The site on amicyanin posed a mixed chemical problem: a binder had to cover aromatic rings, isoleucines and prolines, mostly on loops, while accommodating the histidine and charged side chains around them. All structures and binding outcomes here were computed, not measured.

Target sequence: MLMRHRWSIMVFVLALSAAPAQAQTITVTIEKMMFTPAEVTAGPGDTVEWVNKDIFAHTATVDGSFEVIIPPGKSASIEFKGSRSVDYYCRFHPNMKGRIATPGGDG

Starting minibinder, 74 residues: DEDDYEYYEEYYKYGNKNVTIAIMIDLKTGEVIAGVRVNDKSEKFKVRGAKGKEAREKAIEKAKELVEEFLKKV

In silico complex, binder last:
């Protein structure tokens, strides 16, 4: 009878190590015509925020999906709703590219 | 939305100097942000606007005057 108690505790401890908390804010800095980091990880429900330190306006554009316009010296954000990784670019400066990767397992 | 802003860039050459001017207009507030770069030096100018076409046009004019004053330093 005494030994069953110890195993139940071990099982509950392992269950308490389950997946961590939900929505996060992930920050991308725009400076010198570059998205930094060039790749970030975000899941559905996370917020991706661009902080523009350039004198230029920039966008984070995914054709057919979304466009975030980030004025000079300002920030803008979206709730990331995709279940798949996406590549984005600045529509005003198309050689500026970035990526939002999903955490493991594209749906 | 795209209709919330107007944005344009202008590029000039003065001999060996490259000049870039960027103008962004917040269509909801009338705020104008002007950026200028000459070679490696840059400045930003923010002019507070107000609602109305006339107030916005004056803010744009003021922002361009500030850019012109910066250009005289180069």

The binder met the site with its strands. On the first, Tyr5 lay against target Ile69, Tyr7 against Ala57 and Phe92, and Glu9 against Phe56 and His93. The other strands covered target Ile55, Phe56, Pro71 and Pro72 and reached Lys74. Mutations below always refer to the binder.

## Design 1

Y7F+T20K+E31K+V36E was predicted to weaken binding greatly relative to the start. Binder Tyr7 had hydrogen-bonded to the backbone of target Ala57, and phenylalanine lacks its hydroxyl. E31K reversed the charge that had paired with target Lys74, while the other mutations put charges near target Phe56 and Ile55. Any of these could have hurt, and the model found no reliable pose to distinguish them.

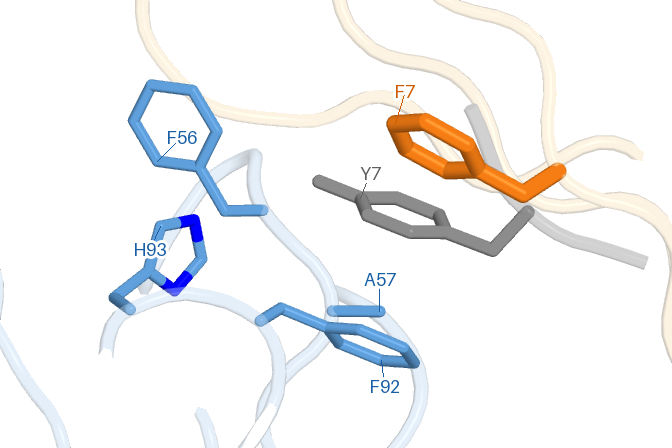
Y7F overlaid on the earlier pose, with the old side chain gray, the new one orange, and target Phe56, Ala57, Phe92 and His93 blue. Each close-up shows one of several predicted models, with close polar atoms joined by dashes; a bond that most other predictions lack is treated as absent in the text.

## Design 2

With Y5W+E9L+E31L, the binder was far less likely to bind, by the model. The leucines could keep neither Glu9's hydrogen bond to target His93 nor Glu31's salt bridge to target Lys74, and tryptophan added bulk at target Ile69. The lost polar pairings were a plausible cause, though neither was isolated.

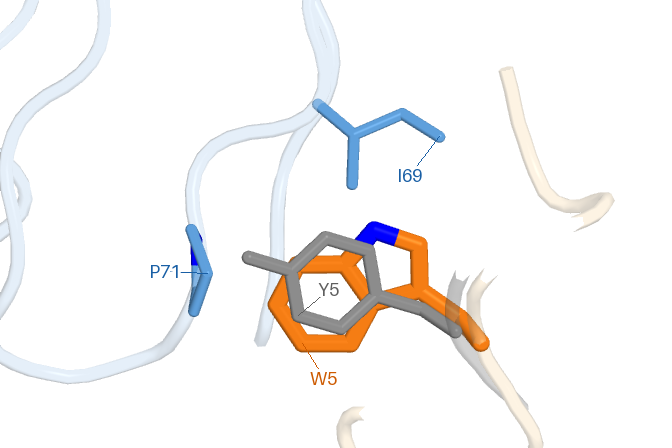
Y5W laid onto the earlier pose beside target Ile69 and Pro71.

## Design 3

Predicted binding weakened with E2V+E9D+E31Q+K44M. Aspartate kept the charge facing target His93 but shortened its reach, and glutamine neutralized the partner of target Lys74. Binder Lys44 had rested on target Ile55, whereas Glu2, in a loop, had no lasting contact. The new complex was too uncertain to apportion blame.

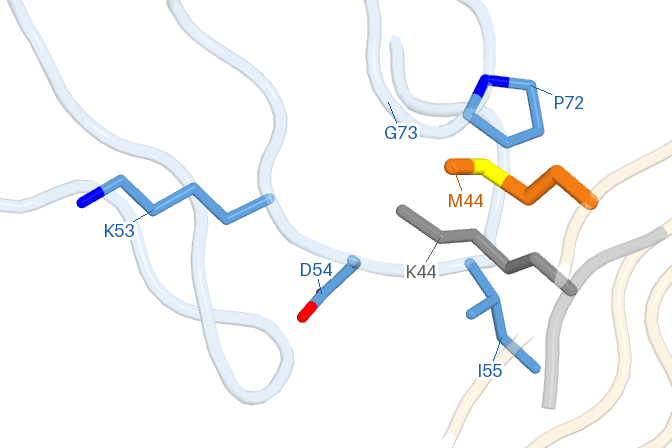
K44M with target Asp54, Ile55 and Pro72.

## Design 4

D1H+Y5W+Y7W+E9H made binding much less likely, by the model. Binder Asp1 had no stable partner, but the other mutations rebuilt the first strand's contact face. Tryptophans may have crowded target Ile69, Ala57 and Phe92, and histidine replaced the carboxylate that had bonded to target His93.

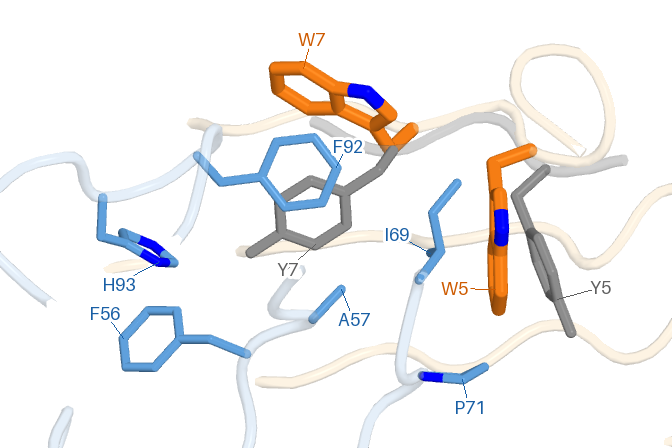
Y7W and Y5W on the earlier pose, near target Ala57, Ile69 and Phe92.

## Design 5

The model predicted much weaker binding for Y5M+E9V+R37Y. Methionine removed the ring lying on target Ile69, valine could not hydrogen-bond to target His93, and a rigid ring replaced the flexible arginine along target Ile55. Their separate costs remained unknown.

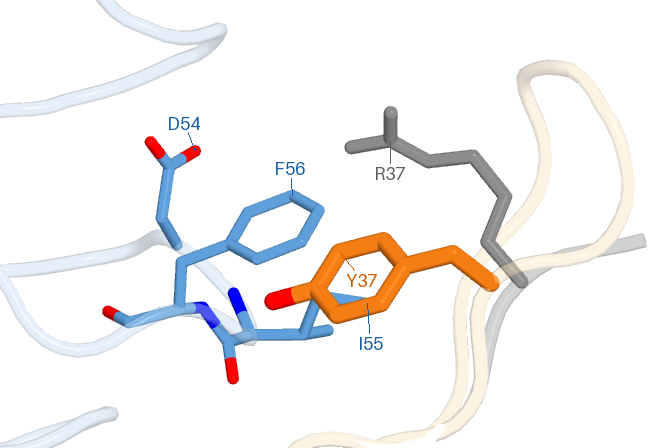
R37Y overlaid on the earlier pose with target Asp54, Ile55 and Phe56.

## Design 6

Y7E alone was predicted to weaken binding sharply. The tyrosine had done double duty, pressing its ring against target Ala57 and Phe92 while hydrogen-bonding to the Ala57 backbone. Glutamate offered no ring, and its charge was probably costly to bury there.

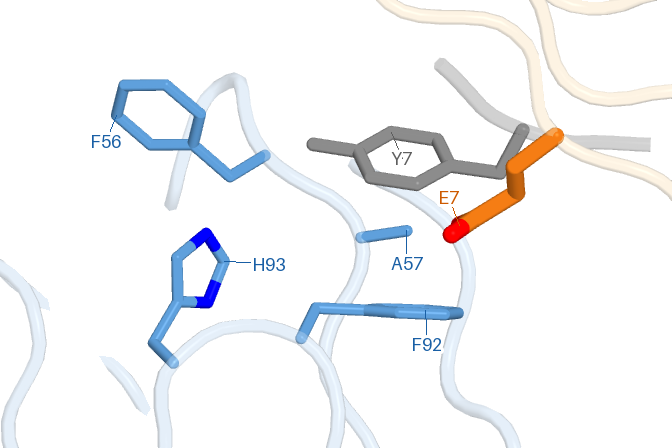
Y7E on the earlier pose, facing target Ala57 and Phe92.

## Design 7

M24A left the binder less likely to bind, by the model. From the second strand, Met24 had reached target Pro71 and Pro72. Proline rings offer nonpolar surface, and alanine was presumably too short to cover it.

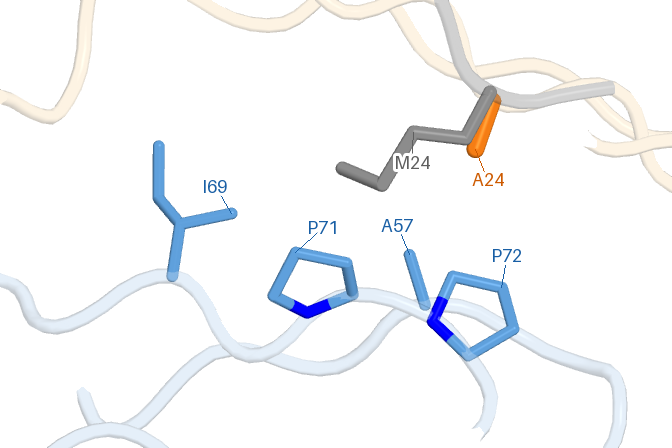
M24A beside target Ala57, Ile69, Pro71 and Pro72.

## Design 8

A large drop in predicted binding followed Y7F+A22E+I33S. Besides removing the Tyr7 hydroxyl, this placed a charge where binder Ala22 had sat against target Phe56, and a small polar group where binder Ile33 had covered target Pro72. Both seemed poor matches for nonpolar rings, but no dependable pose emerged to confirm it.

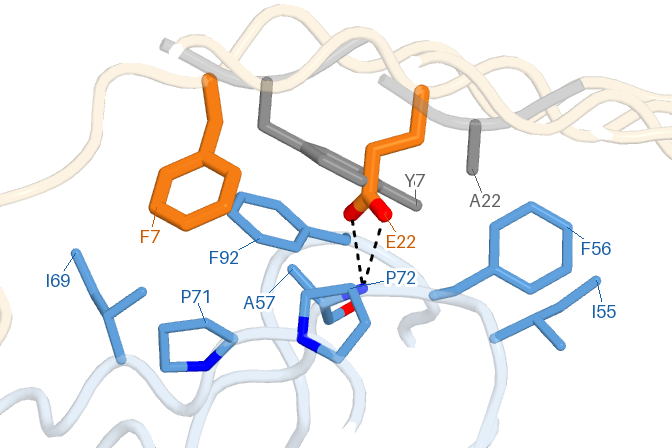
Y7F and A22E with target Phe56, Ala57, Pro72 and Phe92.

## Design 9

By the model, E9K was far less likely to bind than the start. Binder Glu9 had lain against target Phe56 and His93 and hydrogen-bonded to the histidine. Lysine reversed the charge and could not accept a hydrogen bond, which suggested that this spot needed an acceptor.

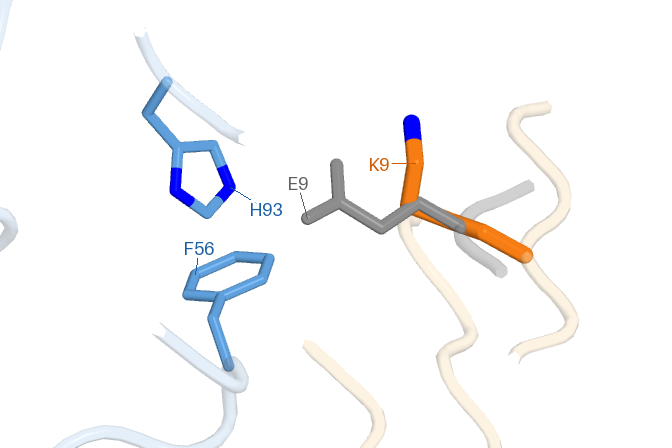
E9K placed on the earlier pose next to target Phe56 and His93.

## Design 10

E2N+A22M+E31Q was predicted to weaken binding severely. Methionine is nonpolar, but it may not have fitted where the small Ala22 met target Phe56. Glutamine also gave up the salt bridge to target Lys74, and the loop at position 2 changed too, so crowding was only one candidate.

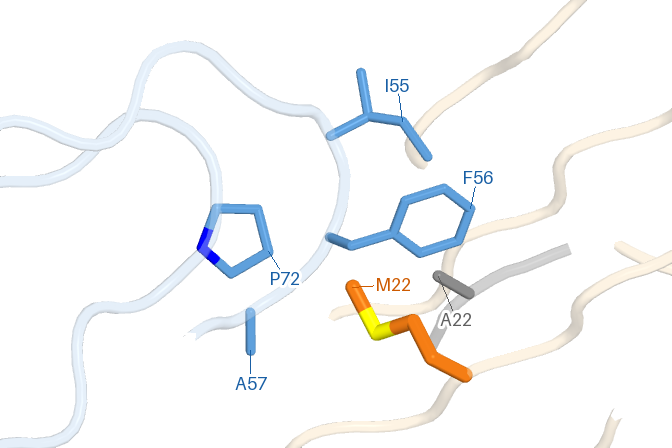
A22M among target Ile55, Phe56, Ala57 and Pro72.

## Design 11

The single mutation E9F made modelled binding far weaker. A phenyl ring could in principle stack with target Phe56 or His93, but it could not replace the glutamate's hydrogen bond. Together with E9K, this pointed to a specific polar requirement. The start remained the best design so far.

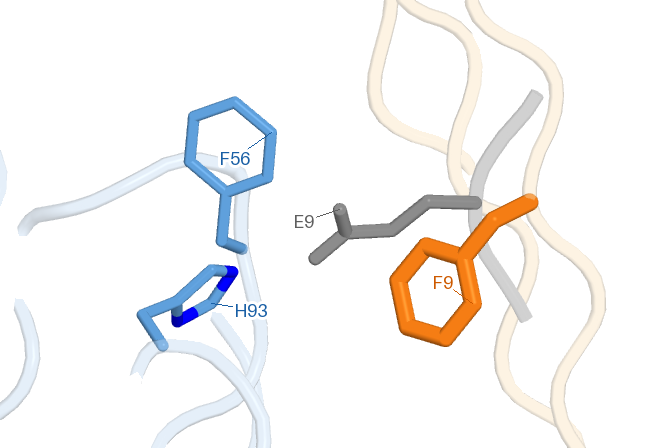
E9F superimposed on the earlier pose with target Phe56 and His93.

## Design 12

K44I was predicted to strengthen binding greatly. On the fourth strand, lysine had contacted target Ile55, whereas isoleucine touched both Ile55 and Pro72. A branched, uncharged side chain probably suited the space between these nonpolar residues better. Elsewhere, binder Thr20 gained contact with target Ile55, and binder Lys46 with target Lys74. This became the best design so far, and K44I was carried forward.

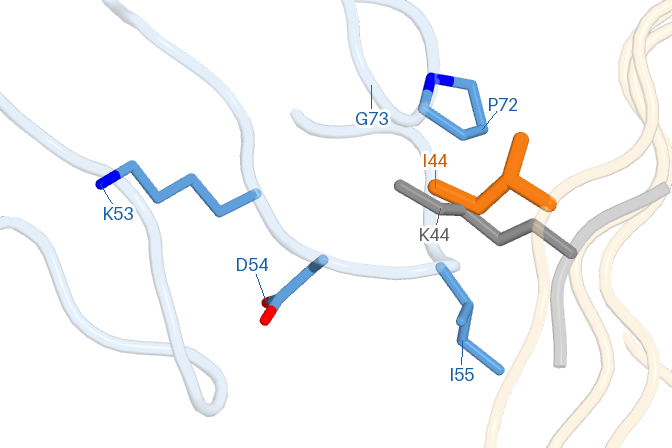
K44I with target Asp54, Ile55, Pro72 and Gly73.

## Design 13

Adding T20P+M24L+K46E made binding far less likely than for design 12, by the model. Binder Thr20 had covered target Ile55 and Phe56, and Met24 had met target Ala57, Pro71 and Pro72. Binder Lys46 had lain along target Lys74 and hydrogen-bonded to the Gly73 backbone. Proline was the chief chemical suspect, because it lacks the backbone NH used in strand pairing.

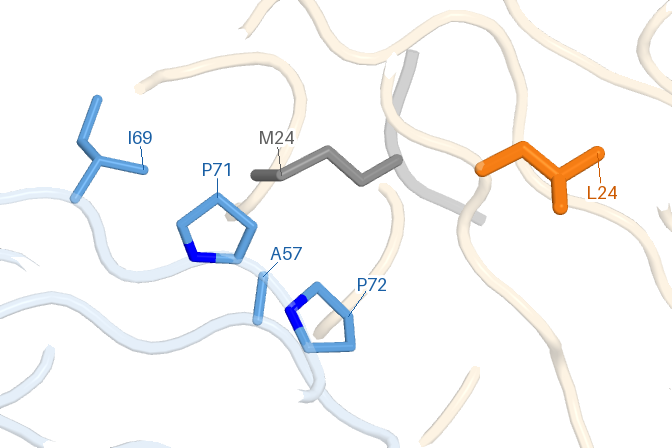
M24L on the earlier pose beside target Ala57, Pro71 and Pro72.

## Design 14

Adding M24L+A34G+K46E made binding more likely than for design 12, by the model. Leu24 contacted target Ala57, Pro71 and Phe92, Gly34 grazed target Ile55 and Pro72, and binder Ile33 picked up target Pro71. Glu46 exchanged the bond to target Gly73 for a salt bridge with Lys74, which binder Glu31 relinquished.

No single mutation could be credited, but the reappearance of M24L and K46E supported suspicion of T20P in design 13. All three mutations were kept in the new best design so far.

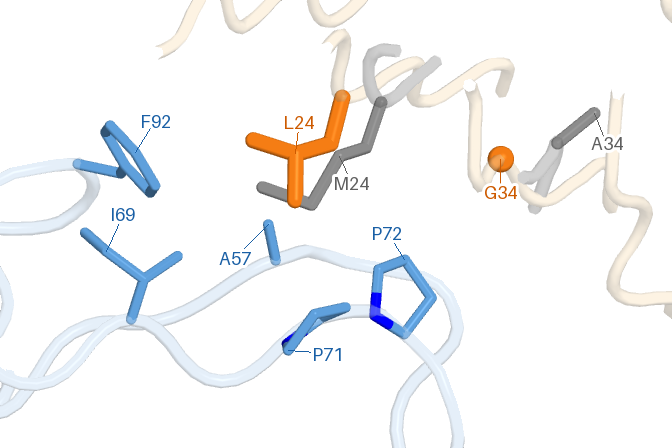
M24L and A34G with target Ala57, Pro71, Pro72 and Phe92.

## Design 15

Compared with design 14, T20A+G30N+K73E was predicted to weaken binding greatly. Of the replaced residues, only Thr20 had steadily touched the target, and alanine offered less surface to its partners Ile55 and Phe56. Changes at binder Gly30, in the third strand, and Lys73, in the helix, might instead have acted through the fold.

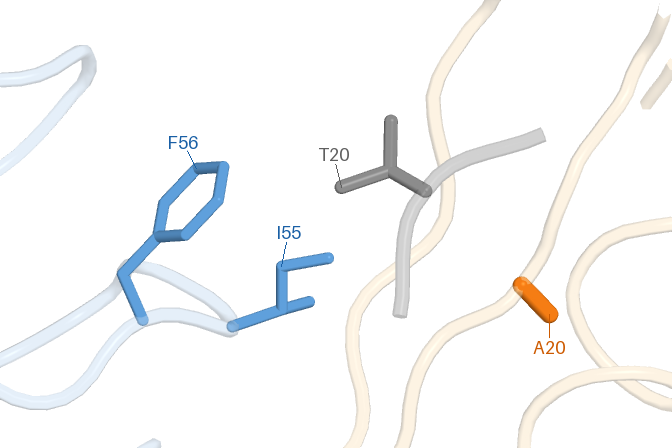
T20A overlaid on the earlier pose near target Ile55 and Phe56.

## Design 16

E2I+I33V+F70L+K73L strengthened predicted binding over design 14. Where Glu2 had found no steady partner, Ile2 lay against target Glu67, Ile69, Arg91 and Phe92. Val33 stayed on target Pro71 and Pro72 but no longer reached Lys74, and the new helix leucines made no lasting target contact. The extra nonpolar coverage from Ile2 was the most visible explanation, though it was not tested alone. The whole set went forward as the best design so far.

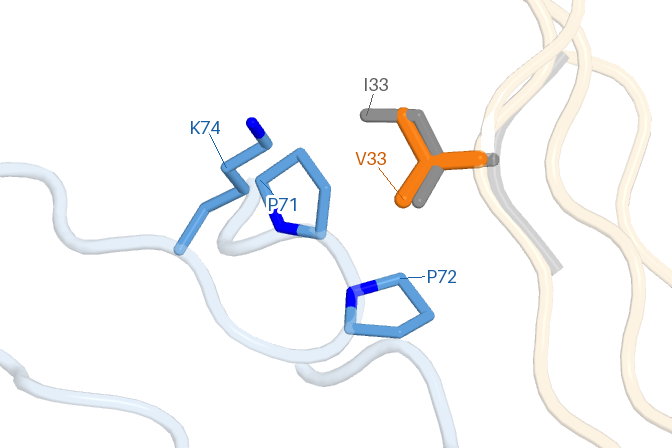
I33V beside target Pro71, Pro72 and Lys74.

## Design 17

With S42G, the binder was much less likely to bind than design 16, by the model. Ser42 had only brushed target Ile55, so contacts did not explain the loss. Glycine's flexibility may have destabilized the fourth strand, which carried Ile44 and Glu46.

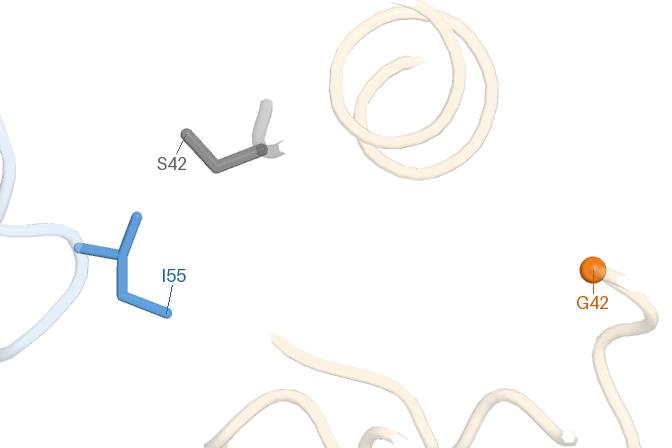
S42G laid onto the earlier pose with target Ile55.

## Design 18

L24A was predicted to weaken binding by a wide margin. Leucine had rested on target Ala57 and Pro71, while alanine only skimmed Ala57 and Pro72. As with M24A, the likely problem was a gap left by too short a side chain.

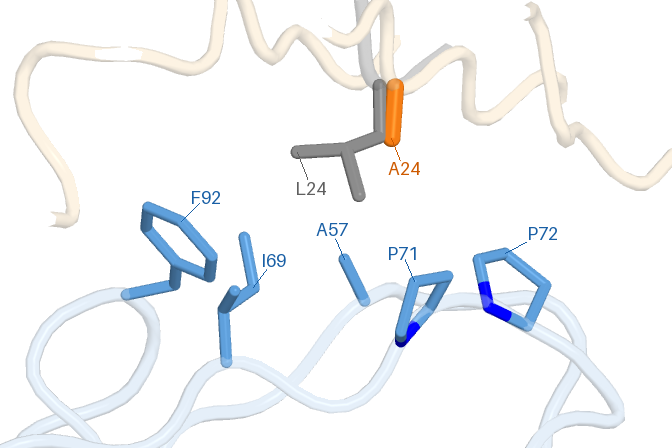
L24A with target Ala57, Pro71, Pro72 and Phe92.

## Design 19

E43L left predicted binding essentially unchanged. Glutamate and leucine alike made only glancing contact with target Ile55 from the fourth strand, so the added hydrophobic surface apparently had little to cover. The mutation was not kept.

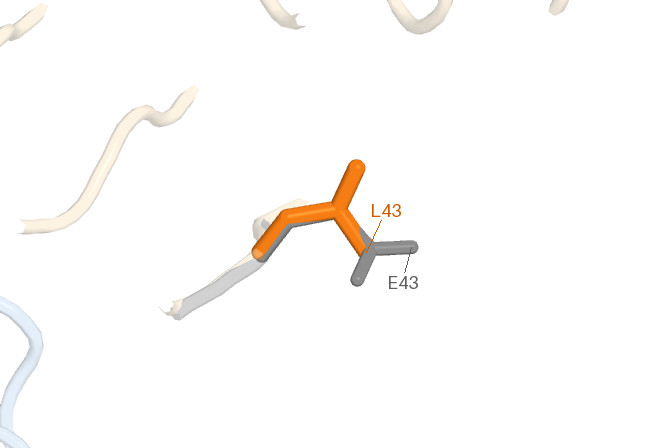
E43L, with no target residue near enough to draw.

## What the predictions favored

Design 16 was the best overall, with a confidently modelled interface, and was far more likely to bind than the start, by the model. It carried E2I+M24L+I33V+A34G+K44I+K46E+F70L+K73L.

Final sequence: DIDDYEYYEEYYKYGNKNVTIAILIDLKTGEVVGGVRVNDKSEIFEVRGAKGKEAREKAIEKAKELVEELLKLV

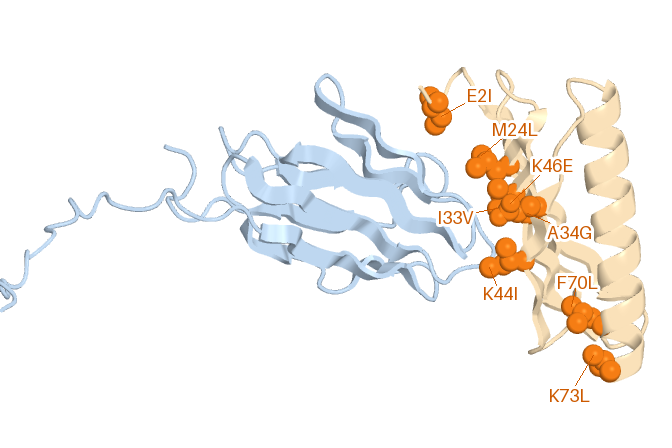
The final complex, with the target pale blue, the binder pale orange and side chains that differ from the start as orange spheres.

The predictions favored medium-sized aliphatic side chains over the target's nonpolar loops. The clearest cases were binder Ile44, spanning target Ile55 and Pro72, and leucine or methionine at position 24, reaching target Ala57 and Pro71. Evidence for Ile2 near target Ile69 and Phe92, Val33 on the prolines, and the compact Thr20 and Ala22 against target Phe56 came only from combined mutations.

They also favored particular polar partners: binder Tyr7 for its ring and its hydrogen bond to the target Ala57 backbone, and Glu9 for target His93. Every design that changed either was predicted to bind less well. An acidic partner for target Lys74, finally Glu46, completed the interface.

The changes to avoid, by the model, were replacing Tyr7 or Glu9, trimming position 24 to alanine and putting glycine at position 42. Less certainly, the predictions disfavored proline at position 20 and extra bulk or charge at positions 20 and 22, where the binder lay close against target Phe56.